# Designing a minibinder against a YolD-like family protein

Our target was a YolD-like family protein from Paenibacillus: MNLSRHYRSELTENEQSELFGRLSVSQFNNLSVKITLFGEYEDRRITGIVTGIDPRHQLIKIETTGTKWDWHLIDFANVVEVEFE

Our starting minibinder was: MSAKKRLLIEIVENILREAKNESNKSKLEKKKKEIENSEEGVSLDDIKWLVFAFGSSKSPKTRLSPERIKQLADIAKEKGADLTKEYEKYLKAQ

Every structure and outcome here was predicted by a model, and none was measured.

## 1. Lys20Tyr/Trp49Val

Per the model, Lys20Tyr/Trp49Val probably impaired recognition of the target severely. Binder Trp49, in helix 3, had rested against target His57 and Leu59, while binder Lys20 sat in a loop near the like charge of target Lys68. The variant could not be placed reliably. Perhaps valine was too short to cover that patch, but the changes came together. The starting design remained the current lead.

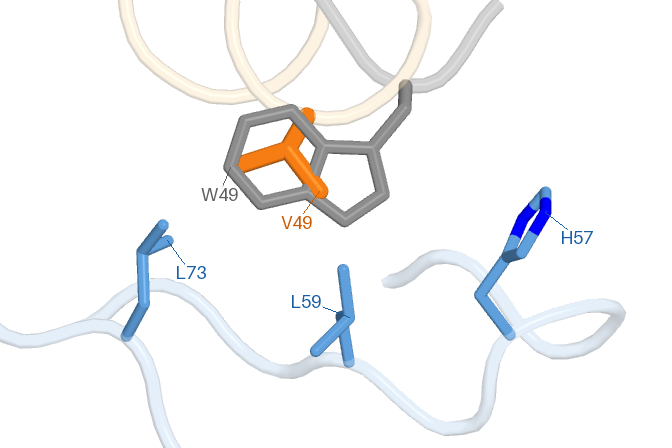
Trp49Val beside target His57, Leu59 and Leu73, with the old side chain gray, the new one orange and target residues blue. Throughout, dashed lines are the polar contacts of just the one model drawn; a bond that most other predictions lack is treated as absent in the text.

## 2. Lys27Ile/Lys58Arg

Set against the current lead, Lys27Ile/Lys58Arg was indistinguishable in predicted binding. In helix 2, binder Ile27 still touched target Leu73 but gave up lysine's contact with Ile74 and salt bridge to Asp75. Binder Arg58, in a loop, gained packing and a backbone hydrogen bond with target Glu63. Loss and gain may have cancelled, and neither change was kept.

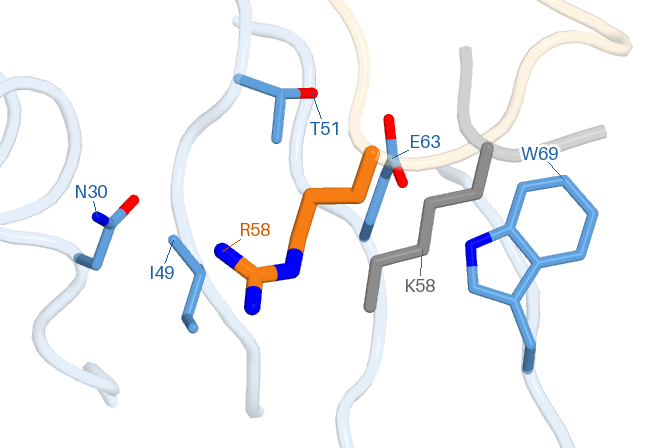
Lys58Arg near target Ile49, Thr51, Glu63 and Trp69.

## 3. Asn24His/Asp45Glu/Trp49Tyr

With Asn24His/Asp45Glu/Trp49Tyr, predicted binding deteriorated sharply. Consider what binder Asn24 had been doing in helix 2: it lay against target Trp71 and hydrogen-bonded to the strand backbone at Trp71 and Leu73. A ring might not have fitted there. But the binder residues facing target Arg56 and Leu59 changed too, and no dependable complex emerged to separate the causes.

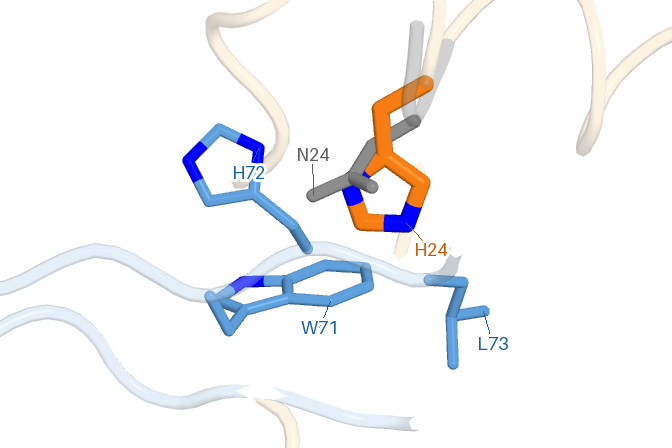
Asn24His, overlaid on the earlier pose, with target Trp71, His72 and Leu73.

## 4. Asn24Leu/Trp49Tyr

The binder was changed by Asn24Leu/Trp49Tyr, and what followed was a large predicted impairment. The model found no convincing way to dock it. Branched leucine may have crowded the target strand around Trp71, or tyrosine's hydroxyl may have been unwelcome near the hydrophobic target Leu59. We stayed with the starting design.

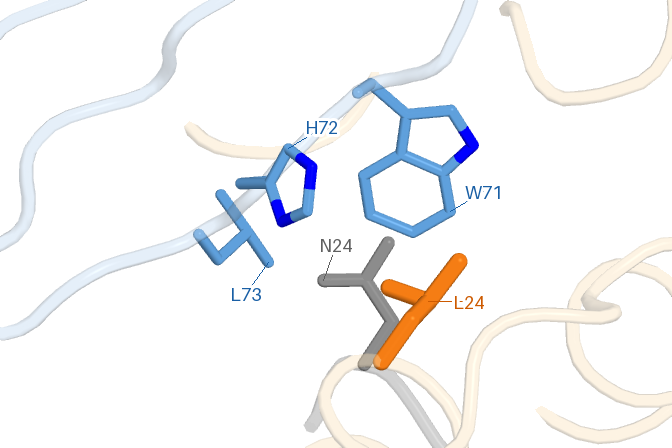
Asn24Leu, superimposed on the earlier pose, beside target Trp71, His72 and Leu73.

## 5. Asn24Tyr/Ser56Trp

According to the structural model, Asn24Tyr/Ser56Trp greatly decreased binding. Both changes put large aromatics in place of small polar residues, one against the target backbone and one in a binder loop that had only grazed target Thr51 and Lys61. Crowding was a plausible cause, though the variant's placement was too uncertain to show it.

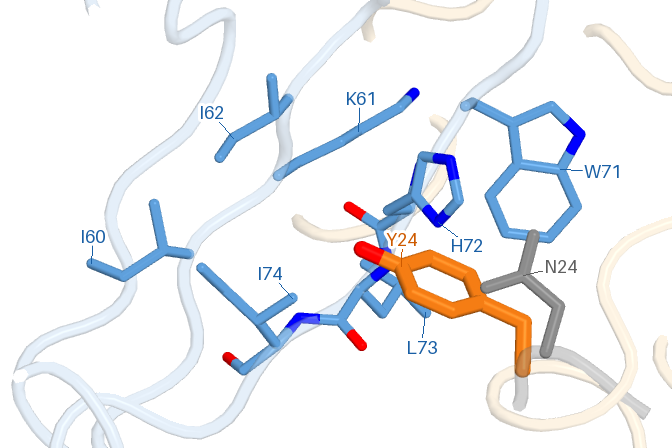
Asn24Tyr, laid onto the earlier pose, among target Lys61, Trp71, His72 and Leu73.

## 6. Ser23Glu/Lys48Tyr/Trp49Phe

In the prediction, Ser23Glu/Lys48Tyr/Trp49Phe rendered the binder stickier toward the target. Binder Ser23 had hardly reached target Leu73, whereas glutamate formed a salt bridge with target Arg44. Binder Tyr48 packed against target Arg56, where lysine had placed one positive charge beside another. Binder Phe49 kept the contact with target Leu59, while target His57 now hydrogen-bonded to binder Lys31.

Better charge matching was a reasonable explanation, although no change was tested alone. All three were carried forward in the current lead.

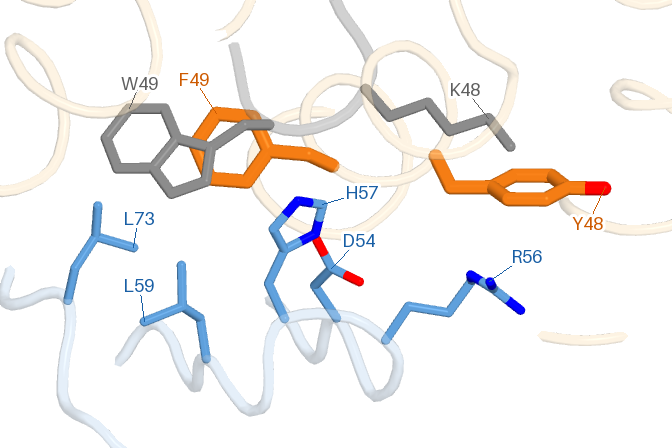
Trp49Phe and Lys48Tyr with target Asp54, Arg56, His57 and Leu59.

## 7. Lys31Asn/Asp45Leu/Phe52Leu

The model suggested that Lys31Asn/Asp45Leu/Phe52Leu probably impaired recognition. The binder lost Lys31's hydrogen bond to target His57, Asp45's salt bridge to target Arg56, and Phe52's backbone pairing with target Ile53. It also shifted on the surface. New contacts appeared, but apparently did not make up for those polar links, and the changes were dropped.

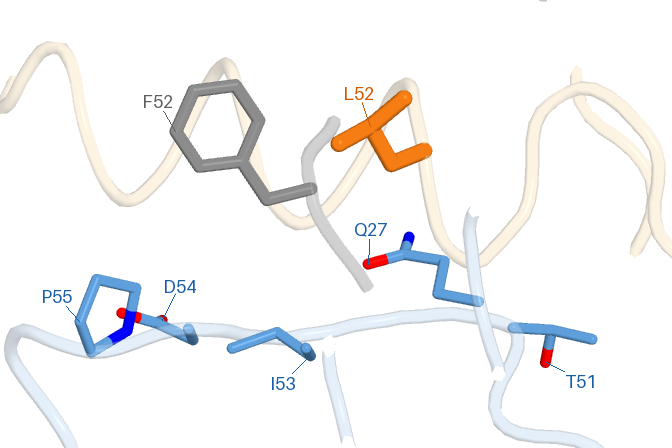
Phe52Leu near target Gln27, Thr51, Ile53 and Asp54.

## 8. Lys27Leu/Lys58Ser

Compared with the current lead, Lys27Leu/Lys58Ser was inferior in computed binding. Remember that lysine offers a long hydrocarbon stem as well as a charge. Binder Lys27 had used both, lying along target Leu59, Leu73 and Ile74 and pairing with Asp75; leucine retained only Leu73. Binder Ser58 hydrogen-bonded to target Glu63 but no longer reached Ile49 or Thr51. Either loss could have mattered.

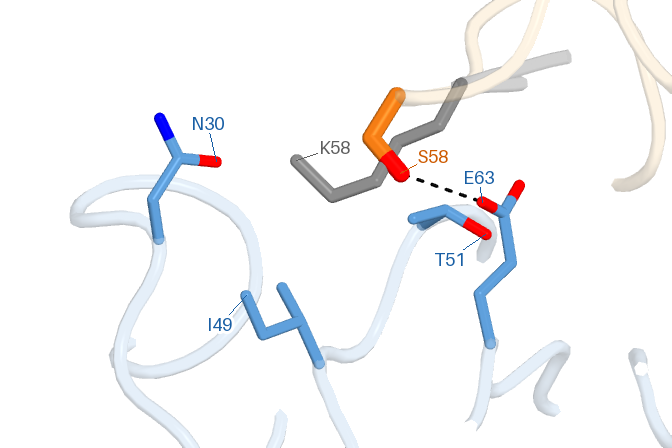
Lys58Ser beside target Ile49, Thr51 and Glu63.

## 9. Phe54Lys/Thr62Ile

For Phe54Lys/Thr62Ile, modelled binding deteriorated badly. Binder Phe54, in helix 3, had nestled among target Lys61, Trp71 and Leu73, and its replacement merely brushed Lys61. Binder Ile62 added a loop contact with target Trp69. Putting a positive charge into a largely hydrophobic site, next to another lysine, was the likelier problem.

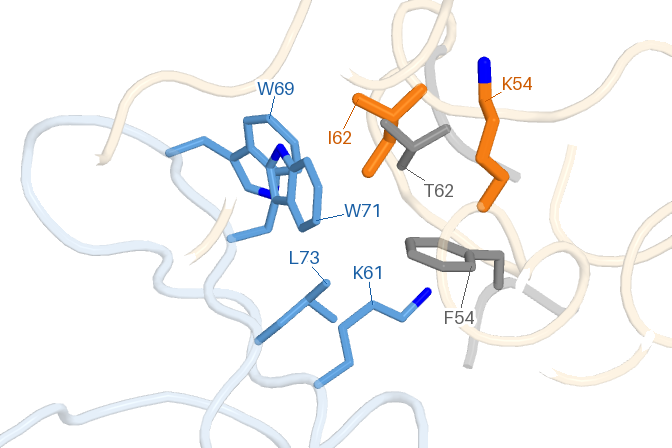
Thr62Ile and Phe54Lys with target Lys61, Trp69, Trp71 and Leu73.

## 10. Glu23Ser/Asn24Leu

This step introduced Glu23Ser/Asn24Leu, and a severe impairment of predicted binding followed. No trustworthy pose remained. The changes removed the side chains that had bonded to target Arg44 and to the backbone of target Trp71 and Leu73. Since the starting binder had docked with Ser23, suspicion fell more heavily on the leucine.

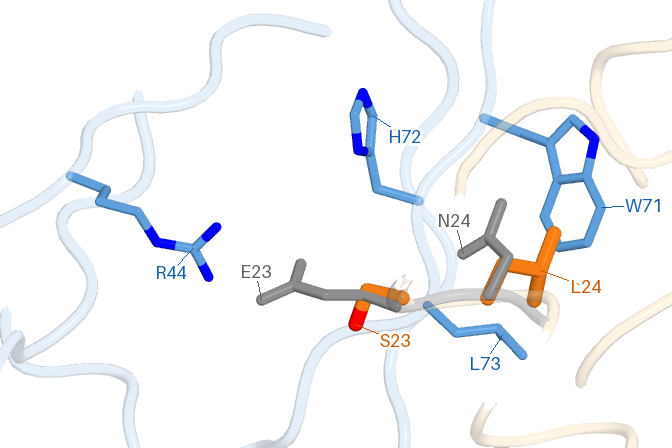
Asn24Leu and Glu23Ser, overlaid on the earlier pose, with target Arg44, Trp71, His72 and Leu73.

## 11. Lys92Val/Ala93Val/Gln94Phe

According to the model, Lys92Val/Ala93Val/Gln94Phe left binding essentially unaffected. These residues formed the binder's C-terminal tip, which had made little contact, and their replacements only skimmed target Phe28. Extra hydrophobic surface seemed to offer little without close packing, so the current lead stood.

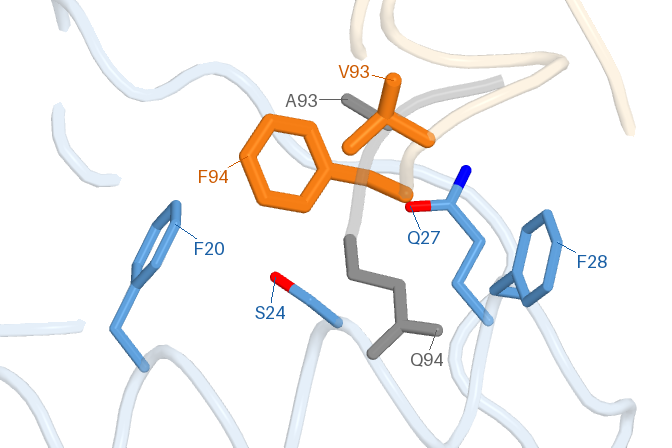
Gln94Phe and Ala93Val near target Phe20, Gln27 and Phe28, with the old binder laid onto the new pose.

## 12. Asp45Asn/Tyr48Arg

Asp45Asn/Tyr48Arg was predicted to make the binder less sticky. Both original residues had engaged target Arg56 from helix 3. Now the pose shifted, neutral binder Asn45 lay against target Pro55, and binder Arg48 found no stable partner. Removing an acid and adding a base probably made this face a poorer match for the target's arginine.

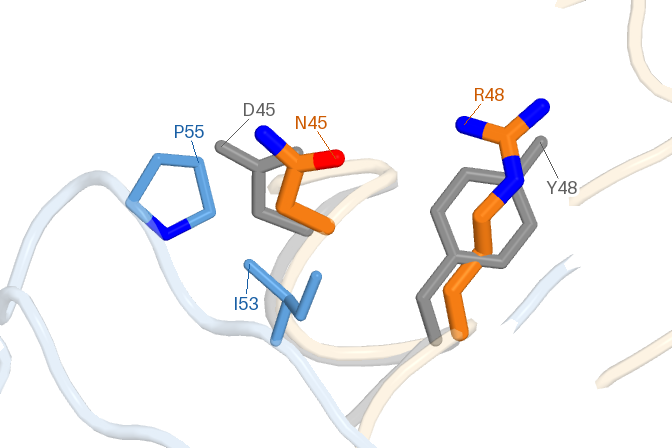
Asp45Asn and Tyr48Arg near target Ile53 and Pro55, with the old binder superimposed on the new pose.

## 13. Asn24Asp/Ser57Glu

Per the model, Asn24Asp/Ser57Glu probably left recognition intact. Binder Asp24 kept the hydrogen bond to the backbone of target Leu73 and engaged His72 in place of Trp71. In the binder loop, Glu57 lost serine's hydrogen bond to target Lys61. Aspartate is about the size of asparagine, which may explain why it was tolerated. Neither change was adopted.

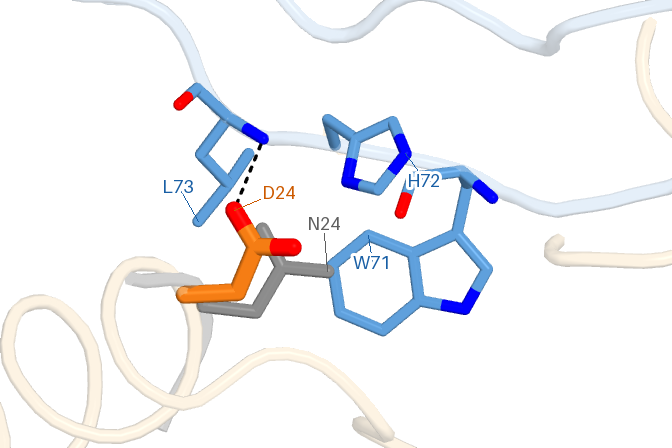
Asn24Asp beside target Trp71, His72 and Leu73.

## 14. Lys58Leu/Lys61Arg

Against the current lead, Lys58Leu/Lys61Arg came out superior in predicted binding. Binder Leu58 preserved lysine's packing with target Ile49, Thr51 and Glu63, along with the backbone hydrogen bond to Glu63. Binder Arg61 reached target Trp69, where lysine had made no lasting contact.

Leucine may have covered its patch without the cost of partly burying a charge, and arginine's flat end suits an aromatic ring. The credit stayed with the pair, which joined the current lead.

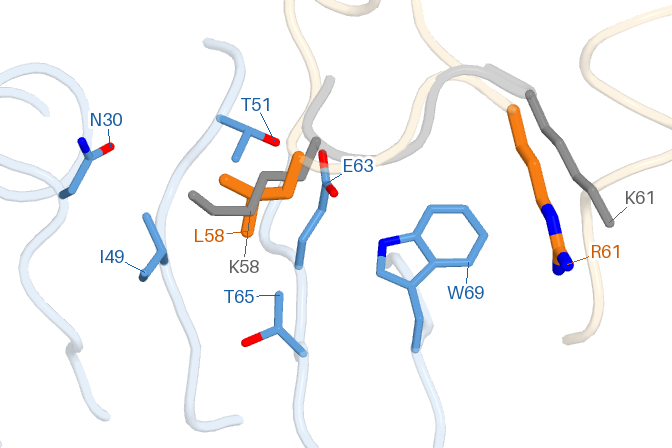
Lys58Leu and Lys61Arg with target Ile49, Thr51, Glu63 and Trp69.

## 15. Ile15Glu/Phe54Ile

With Ile15Glu/Phe54Ile, computed binding deteriorated. Notice that both original residues had pressed against target Trp71. Binder Glu15, in helix 1, scarcely met that ring, and binder Ile54 lost it while still contacting target Leu73 and Lys61. The salt bridge to target Arg44 also disappeared. The result suggested that the tryptophan favored hydrophobic neighbors.

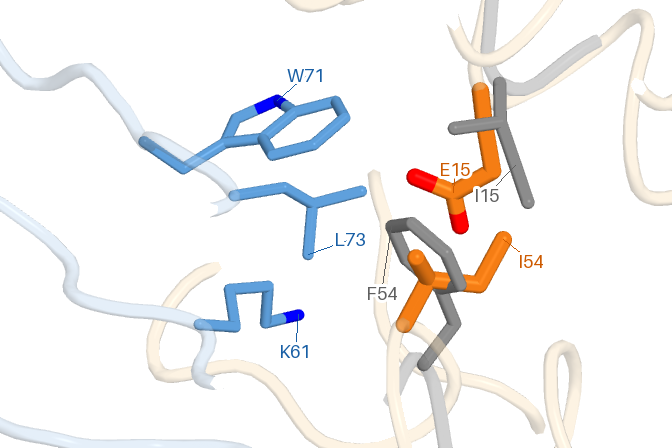
Phe54Ile and Ile15Glu around target Lys61, Trp71 and Leu73.

## 16. Phe49His/Ser59Met

The binder received Phe49His/Ser59Met, and the predicted consequence was a major impairment. Binder Met59 touched target Trp69 as serine had, but His49 made only glancing contact with target Leu59, where phenylalanine had packed. Contacts with target Trp71 were lost too. The more polar ring may have seated helix 3 poorly, though this step did not isolate it.

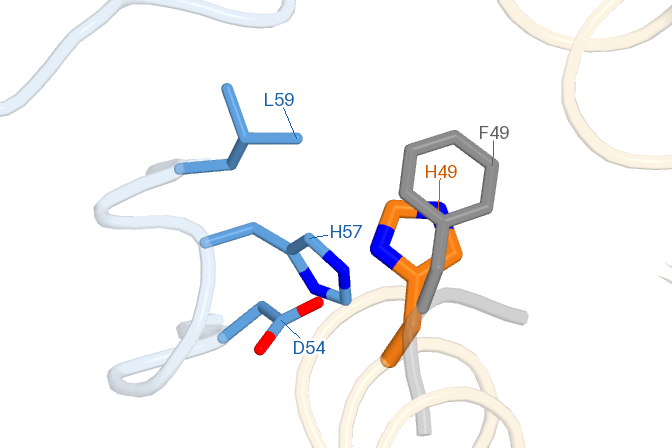
Phe49His near target Asp54, His57 and Leu59.

## 17. Asn21Ser/Asn24Leu/Asp45Glu

In the structural model, Asn21Ser/Asn24Leu/Asp45Glu decreased binding drastically. Both binder asparagines had hydrogen-bonded to the backbone of target Trp71, and binder Asp45 had paired with target Arg56. There was no reliable complex to inspect, as with the earlier Leu24 variants, although that leucine had always arrived in company.

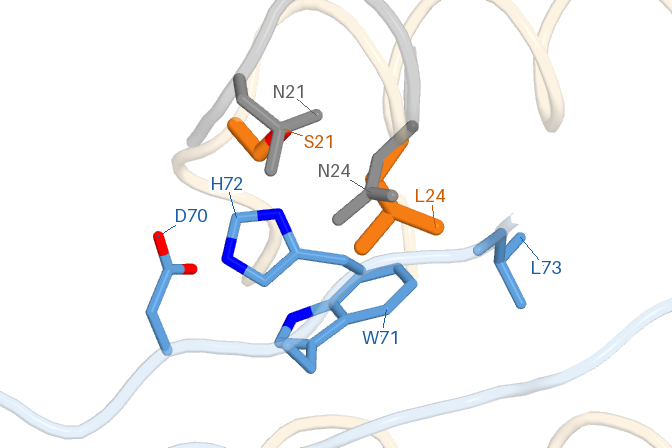
Asn24Leu and Asn21Ser, laid onto the earlier pose, with target Asp70, Trp71, His72 and Leu73.

## 18. Asn24Pro/Ala53Leu

Asn24Pro/Ala53Leu rendered the binder stickier, the model predicted. Binder Pro24 gave up asparagine's hydrogen bonds and fitted against target Trp71, His72 and Leu73. So those bonds were dispensable here, and compactness may have been what this position required. Binder Leu53 kept alanine's backbone hydrogen bond to target Lys61 and added packing against Ile53, Asp54, Leu59 and Leu73.

Binder Leu28 and Phe54 lost touch with target Leu73, but the new packing apparently outweighed that. Both changes were kept, with their separate shares unknown.

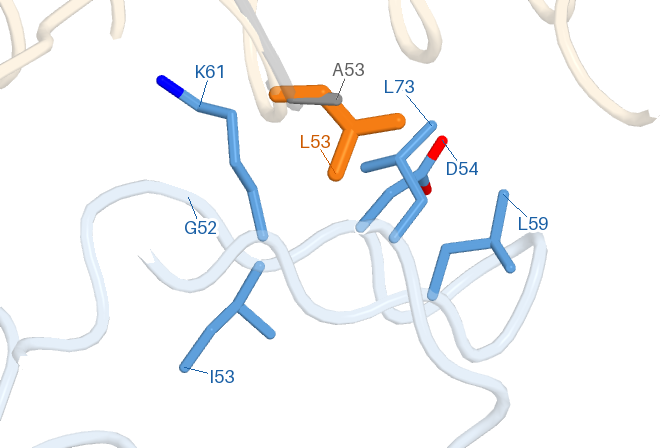
Ala53Leu among target Ile53, Asp54, Leu59, Lys61 and Leu73.

## What the target asked of a binder

The best design combined steps 6, 14 and 18. Its modelled interface was confident, and its predicted binding was far better than at the start.

Its sequence was: MSAKKRLLIEIVENILREAKNEEPKSKLEKKKKEIENSEEGVSLDDIYFLVFLFGSSLSPRTRLSPERIKQLADIAKEKGADLTKEYEKYLKAQ

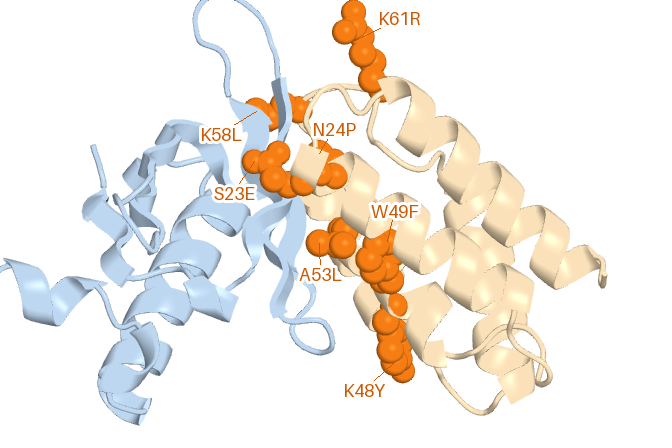
The whole final complex, with the target pale blue, the binder pale orange and side chains that differ from the start as orange spheres.

So what should we take away? The predictions favored hydrophobic cover for target Trp71, supplied by binder Ile15, Leu28 and Phe54, and for target Leu59, supplied by binder Phe49 and Leu53. Against the target strand, they favored a compact residue at binder position 24: proline in the best design, with asparagine or aspartate also accommodated. In the binder loop, they favored Leu58 over target Ile49 and Thr51, together with Arg61 against target Trp69.

Around that core, the preferred designs matched the target's charges. Acids at binder positions 23 and 45 met target Arg44 and Arg56, binder Lys27 met target Asp75, and neutral binder Tyr48 lay against target Arg56.

The features to avoid were inferred from combined changes. On the binder, the predictions disfavored leucine or aromatics at position 24, small or more polar replacements for phenylalanine at 49, charges at 15 or 54, and a more positive surface facing target Arg56.